# Substitutions in a minibinder against protein-L-isoaspartate O-methyltransferase

The target is protein-L-isoaspartate O-methyltransferase from Saezia sanguinis.

Target sequence: MNVEQARYYMIEQQLRPWLVLDPKLLECIQAVRRELFVPAAYQAMAFADMEIPLRANPTQGEHMLSPKLEGRLLQALSIQPDDRALQIGTGSGYMAAVMAQMGANVLSLELEVELGQMARKSLQKANITEVEVRVTDGSGGAPKEGPYDIILLTGSVAFVPQTFFNQLKPGGRLVAVVGDAPAMTAMLYTRKEESTDTEKPVSMEDIHAQSLFETYIERLRNFDEKPSFTF

Starting binder: GDDEIKKLVAKIIYKIQKLINAADSFARTLRLFEDDDDDDDDDDDDEIDEVIKNFVELFGFQLDGALDDMKEVAEKIEEKH

The two are predicted to dock like this:
Amino acid sequence: MNVEQARYYMIEQQLRPWLVLDPKLLECIQAVRRELFVPAAYQAMAFADMEIPLRANPTQGEHMLSPKLEGRLLQALSIQPDDRALQIGTGSGYMAAVMAQMGANVLSLELEVELGQMARKSLQKANITEVEVRVTDGSGGAPKEGPYDIILLTGSVAFVPQTFFNQLKPGGRLVAVVGDAPAMTAMLYTRKEESTDTEKPVSMEDIHAQSLFETYIERLRNFDEKPSFTF
Amino acid sequence: GDDEIKKLVAKIIYKIQKLINAADSFARTLRLFEDDDDDDDDDDDDEIDEVIKNFVELFGFQLDGALDDMKEVAEKIEEKH
């Protein structure tokens, strides 16, 4: 298989038709060798419109997202050079690599040791140095290393926990897939530039929420399905 | 309940759409091997066979998952009656 031709067709036949159109993002997707992040068993499908398993007996959430979904989520973040980025759910490391290629400094949290180690190896092979993979529970974010210009959740959640809004800088953007099928929606949350109040928690009046599109992906583990509340 | 069945049906619909997209994407991927033209090299035939095998295996696993969910819907409906 001609790998460069397959990458070109992924961009032209999957990303652009699904409205992934940002020229800088597409340049970075062209530059990051996606095949280096795909397990050996599935190399022939590195550029296919599929959710690729990350190991032989995957559990919930142990798949790469499809290329077009990755592209749409990354585009919504409006990534800028020198952005501080937090990603929850490293997976293969591919989306973190694209964010780094766009100039971000990425902290990526992965619950599973094996996936975290695979992602580190793939990032090394790809010569991506601006990504730190940390094997830990990401459901509380990483407040000590925050705040962040961008936050990406790469599995679905029932709702975005308040702590993530508290970890955004003014002008910061968070992308997540929120809700339950059939009403599961990719969402963009933006913290207002004028919201310089350091008081916690961040007021929801200072968060603009925008619905992007309906989709379905598997849950991130260890996130609450409902706000903590007892009668 | 009915809400649980509706969620499972919605999940099945998304799985089926993903399978349709995968098959369409795979058909286009196969044309990349045909454009290399026939040649003196049998390695291209082995590469195409391996690509097809890997796709069929993965597609089959995903299809089985959707079929299991469909059987679960049928079982839940039967339990309500």

Every structure and every effect on binding described here is a computational prediction, not a measurement.

## 1. A22L

Binder A22, in helix 1, rests against target M50. With leucine there, the modelled interaction gets much weaker, and the starting design remains the reference. No reliable pose emerges, possibly because the space beside the methionine only fits a small side chain.

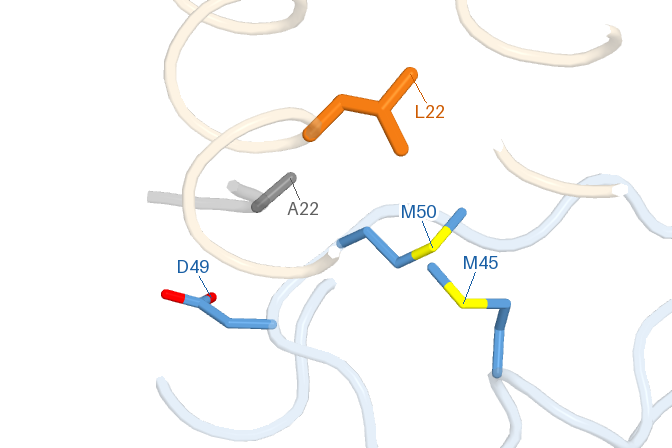
A22L near target M45, D49 and M50, with the old side chain gray, the new one orange and target residues blue. Throughout, dashed lines are the polar contacts of just the one model drawn; only those that persist from model to model count as bonds in the text.

## 2. Y14Q + K18R + A22I + L32F

Along helix 1, Y14 contacts target T215 and Y216, K18 forms a salt bridge with target E51, A22 meets target M50, and L32 lies against target Q5, A6 and Y9. The modelled interaction weakens sharply, with no dependable pose. Enlarging position 22 is again a suspect, though any of the four could contribute.

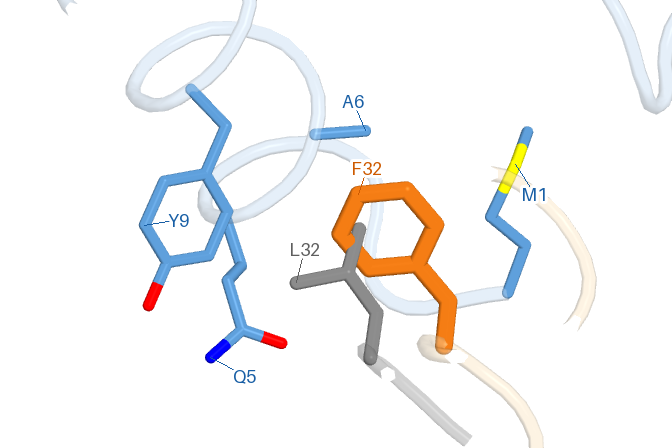
L32F with target M1, Q5, A6 and Y9.

## 3. V51A

V51, in helix 2, packs against target A44. Trimming it makes the modelled interaction stronger, and this variant becomes the reference. Alanine only grazes target A44 and M45, and binder L58 loses target M50, so added contact cannot explain the gain. The smaller side chain may let the helix settle more comfortably.

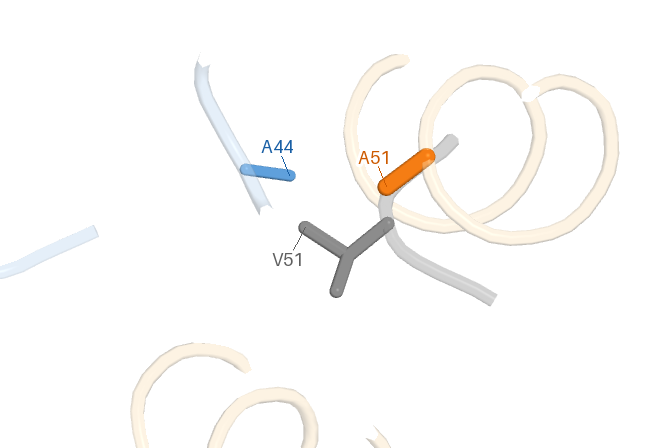
V51A beside target A44.

## 4. K11Q + A22I + F55L + F61M

K11 lies against target Y216, A22 against target M50, F55 across target M45 and M50, and F61 on target P58 and T59. The modelled interaction becomes far weaker.

The binder shifts: Q11, I22 and M61 barely reach the target, and L55 keeps only target M45. Binder K18 gains a salt bridge to target E218, but binder K7 loses one to target D180. A poorer fit around target M50 is a plausible cause.

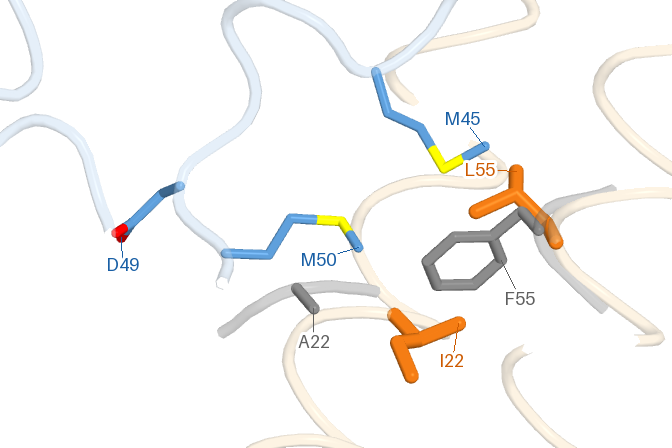
F55L and A22I around target M45, D49 and M50.

## 5. F55H

The ring of F55, in helix 2, spans target M45 and M50. Histidine leaves the modelled interaction much weaker. It reaches only M45, and binder F26 loses its own contact with that residue, although binder L58 regains target M50. These flexible, nonpolar methionines probably need a larger, more hydrophobic partner than histidine.

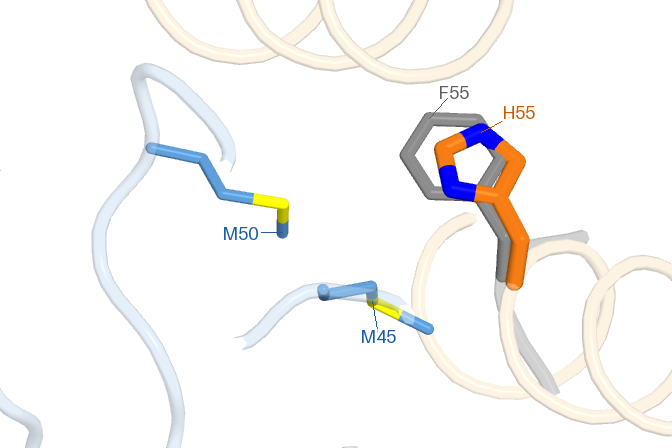
F55H with target M45 and M50.

## 6. K11R

K11, in helix 1, packs against target Y216. The modelled interaction is essentially unchanged, so the reference stays. Arginine makes the same contact, presumably because both residues can lay a long carbon chain along the ring.

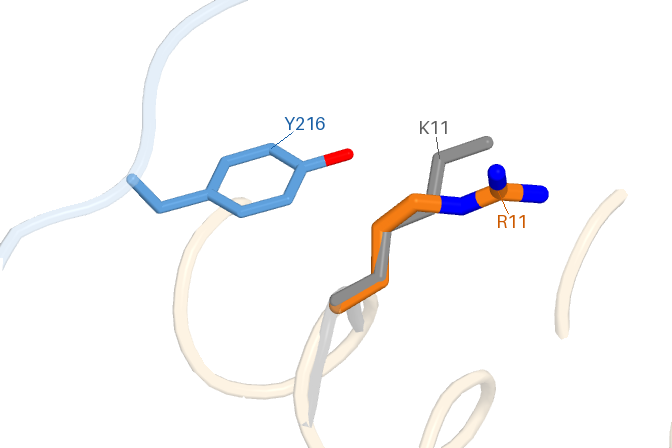
K11R beside target Y216.

## 7. K11F + N21W + N54F + F61W

K11 contacts target Y216, and N21 brushes target D49 and K68. In helix 2, N54 hydrogen-bonds to the backbone of target A41, and F61 covers target P58 and T59. The modelled interaction gets weaker.

All four rings find partners: F11 adds target A181 and P182, W21 meets target W18 and K68, F54 packs on target A41, and W61 keeps the old contacts. However, the hydrogen bond from position 54 and the salt bridge from binder K7 both disappear, which may outweigh the extra packing.

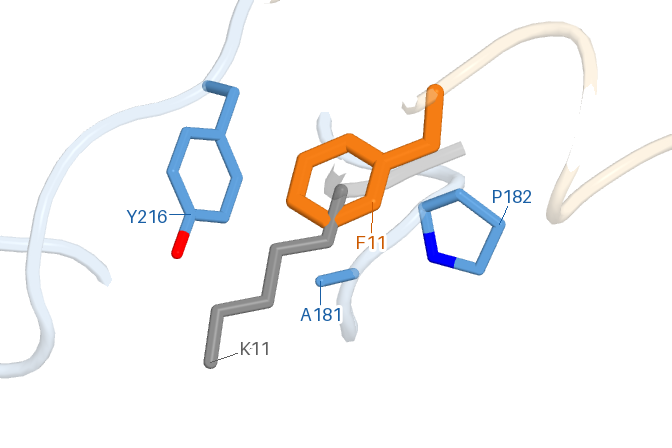
K11F with target A181, P182 and Y216.

## 8. K7E + K18V + L32G + F33I

K7 and K18 form salt bridges with target D180 and E51, respectively. Farther along helix 1, L32 contacts target Q5, A6 and Y9, and F33 contacts target M1. A far weaker modelled interaction results, without a credible pose. Neither salt bridge is now possible and glycine offers no side chain for packing, but the individual costs cannot be separated.

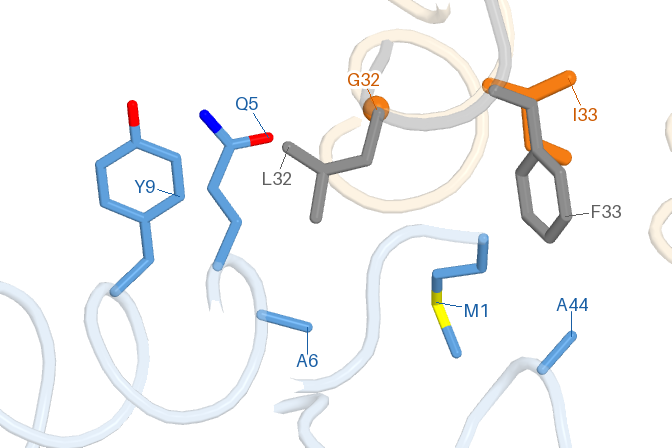
L32G and F33I, overlaid on the reference pose, with target M1, Q5, A6, Y9 and A44.

## 9. K11L + F26L + L58F + Q62N

K11 touches target Y216, F26 target M45, and L58 target Y42 and P53, while Q62 skims target E51 and H63. Together these substitutions make the modelled interaction much weaker.

L11 adds target P182, L26 adds target A44, F58 trades target Y42 for M50, and N62 makes no stable contact. As in variant 7, a hydrophobic residue at 11 coincides with loss of the binder's K7 salt bridge, a possible contributor.

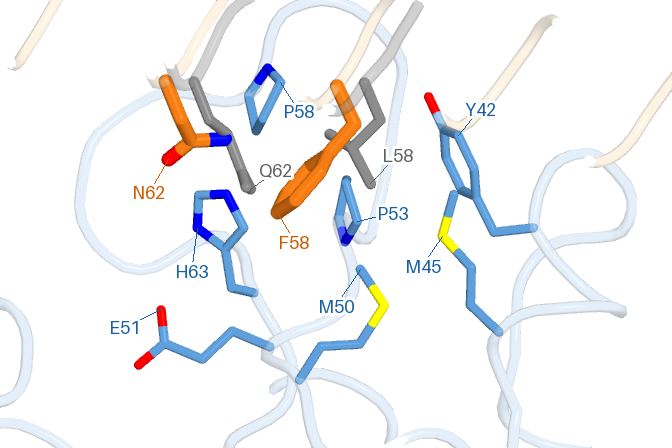
L58F and Q62N among target Y42, M45, M50, E51, P53, P58 and H63.

## 10. K7H + R28E + L32I + F33K

K7 pairs with target D180, R28 grazes target Q13, L32 contacts target Q5, A6 and Y9, and F33 contacts target M1. The modelled interaction weakens.

H7 exchanges the salt bridge for a hydrogen bond to the backbone of target A181, and E28 remains marginal. I32 keeps only target Y9, and K33 hardly reaches target M1. Losing both a charge pair and packing at the target's N-terminus could account for the decline.

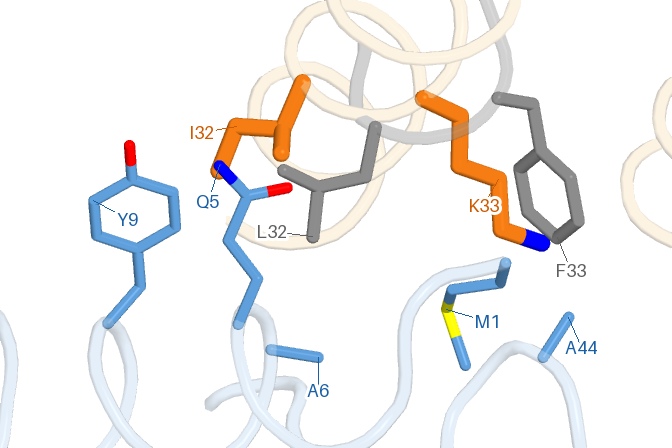
L32I and F33K with target M1, Q5, A6, Y9 and A44.

## 11. K11Y + S25V + F26E + L32H

S25 sits against target A48 and D49, hydrogen-bonding to the D49 backbone. K11 contacts target Y216, F26 target M45, and L32 target Q5, A6 and Y9. The modelled interaction is far weaker, and the pose is uncertain. Valine lacks serine's hydroxyl and glutamate brings charge to a nonpolar patch; either could be costly.

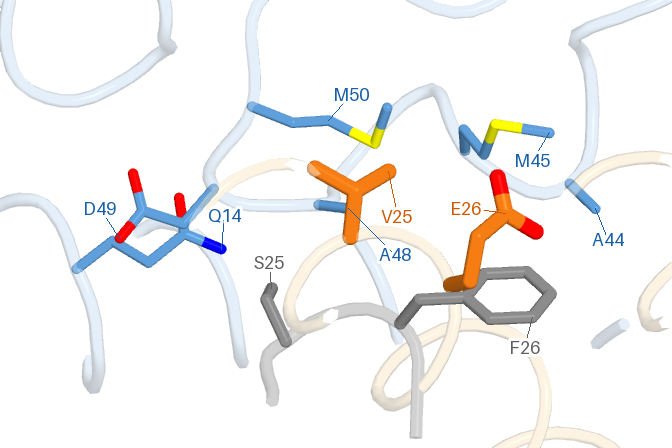
S25V and F26E, overlaid on the reference pose, with target Q14, A44, M45, A48, D49 and M50.

## 12. A10Y

A10, in helix 1, meets target A181 and P182. Tyrosine leaves the modelled interaction about level and is not kept. It contacts only P182, so the position seems to have room for a ring without profiting from it.

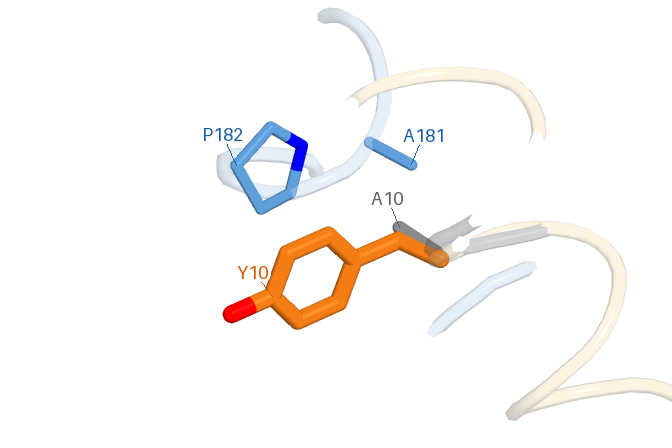
A10Y beside target A181 and P182.

## 13. R28Q

In the reference, R28 only brushes target Q13. The modelled interaction hardly changes, and the reference stands. Glutamine makes the same faint contact, suggesting that positive charge matters little here.

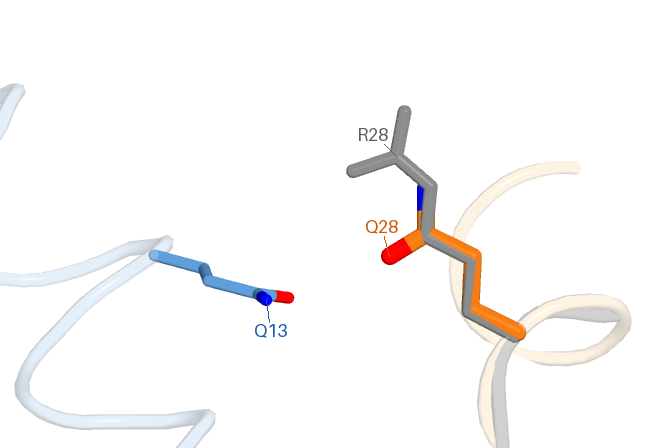
R28Q near target Q13.

## 14. F61M

F61, in helix 2, lies on target P58 and T59. With methionine, the modelled interaction holds steady, and the substitution is not adopted. M61 has no lasting target contact, so this packing appears dispensable, and the loss in variant 4 more likely comes from its other substitutions.

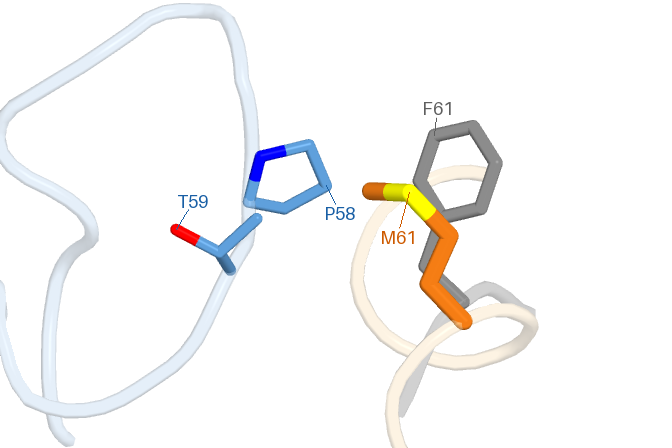
F61M near target P58 and T59.

## 15. F26Q

F26, in helix 1, packs against target M45. This substitution alone makes the modelled interaction much weaker. Glutamine merely skims target A44, M45 and A48. Binder F55 also loses target M50, although binder L58 picks up both methionines. The phenylalanine probably supports a hydrophobic cluster that a polar amide cannot maintain.

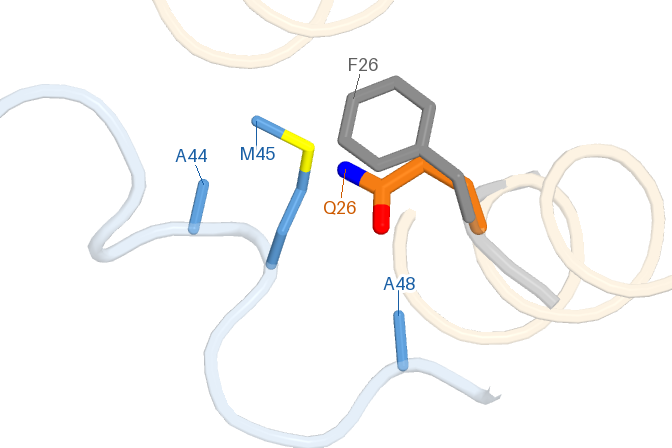
F26Q with target A44, M45 and A48.

## 16. A10Y + T29V + L32Y + L58V

A10 contacts target A181 and P182, and T29 grazes target M1, A44 and A48. L32 lies on target Q5, A6 and Y9, and L58 on target Y42 and P53. The modelled interaction gets stronger, and all four substitutions enter the reference.

Y10 touches target P182. V29, which has a methyl in place of threonine's hydroxyl, packs against target Y9 and A48. Y32 retains the leucine's partners and adds a backbone-to-backbone hydrogen bond with target N2, while V58 adds target M45. Target Y9 also gains a hydrogen bond from binder S25 and packing from binder R28.

A closer fit around target Y9 may explain the gain. A10Y makes little difference alone, and none of the others is isolated.

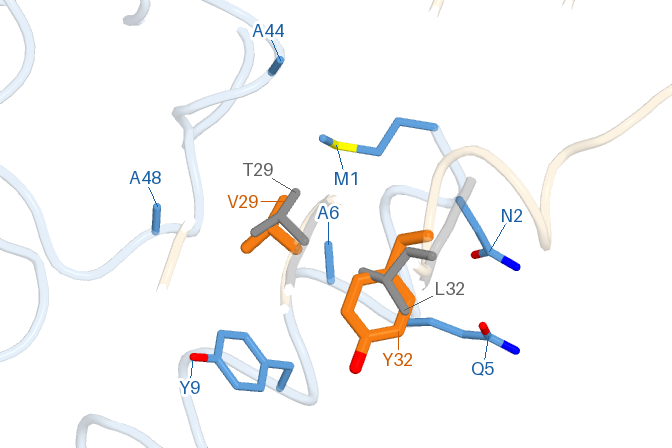
L32Y and T29V with target M1, N2, Q5, A6, Y9, A44 and A48.

## 17. N21R + F33Y + D44I + F55N

N21 brushes target D49 and K68, F33 contacts target M1 and A44, D44 has no stable target partner, and F55 spans target M45 and M50. The modelled interaction weakens greatly.

Y33 keeps the old contacts and I44 makes none. R21 brings positive charge near target K68, and N55 loses target M50, as histidine does in variant 5. Binder S25, R28 and V29 all let go of target Y9. Charge repulsion and the polar residue at 55 are the likeliest causes.

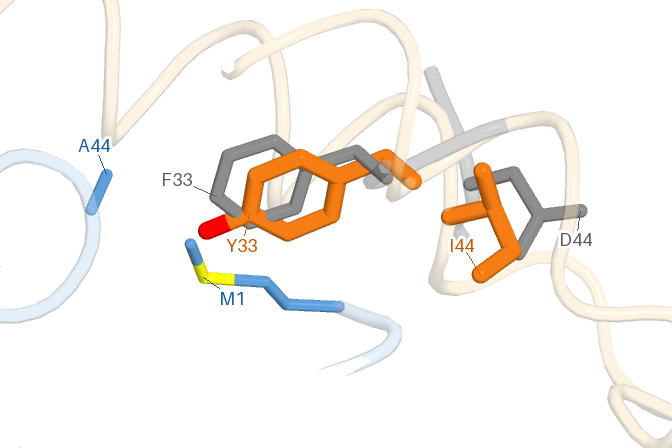
F33Y and D44I, with target M1 and A44.

## 18. Y14T + S25R + Y32T + N54W

Y14 contacts target A181 and Y216, and Y32 covers target Q5, A6 and Y9. S25 hydrogen-bonds to target Y9 and the D49 backbone, and N54 to the backbone of target A41. The modelled interaction becomes much weaker, with no trustworthy pose, so the reference stays. Removing two rings while enlarging two small hydrogen-bonding residues probably spoils the fit in several places.

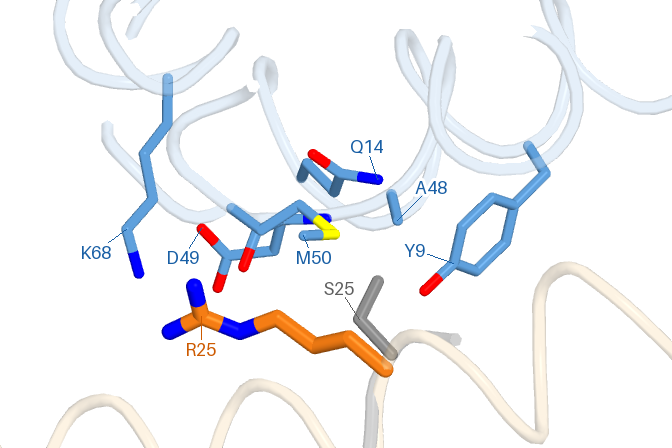
S25R, overlaid on the reference pose, with target Y9, Q14, A48, D49, M50 and K68.

## The final design

Variant 16 is the best overall, carrying A10Y + T29V + L32Y + V51A + L58V. Its modelled interaction is far stronger than that of the starting design, and its interface is predicted with confidence.

Final binder: GDDEIKKLVYKIIYKIQKLINAADSFARVLRYFEDDDDDDDDDDDDEIDEAIKNFVEVFGFQLDGALDDMKEVAEKIEEKH

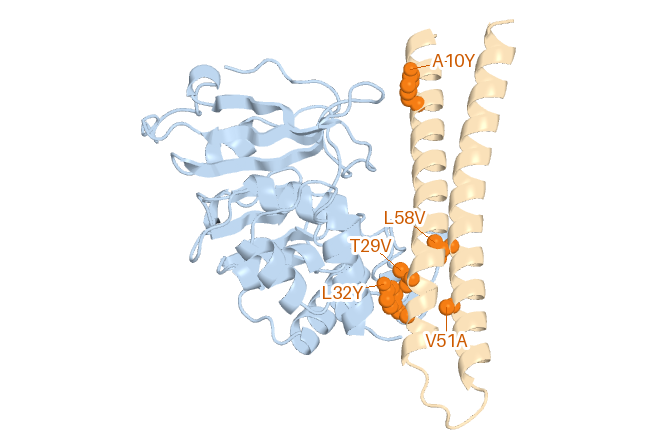
The final complex, with the target pale blue, the binder pale orange and side chains that differ from the start as orange spheres.

## What this target wants from a binder

The predictions favor a close hydrophobic fit around target A44, M45 and M50. Single substitutions support phenylalanine at binder positions 26 and 55 and alanine at 22 and 51. Avoid polar replacements for those rings and extra bulk at those alanines.

On evidence from combined substitutions, the predictions also favor binder S25, V29, Y32 and F33 against the target's N-terminal region, especially Y9, and binder V58 against target Y42, M45 and P53. Binder Y14 on target Y216, the salt bridges from binder K7 and K18 to target D180 and E51, and the hydrogen bond from binder N54 look worth preserving. Positive charge near target K68 is best avoided.

Binder positions 10, 11, 28 and 61 are more forgiving, accepting tyrosine, arginine, glutamine and methionine, respectively, with little predicted change in binding.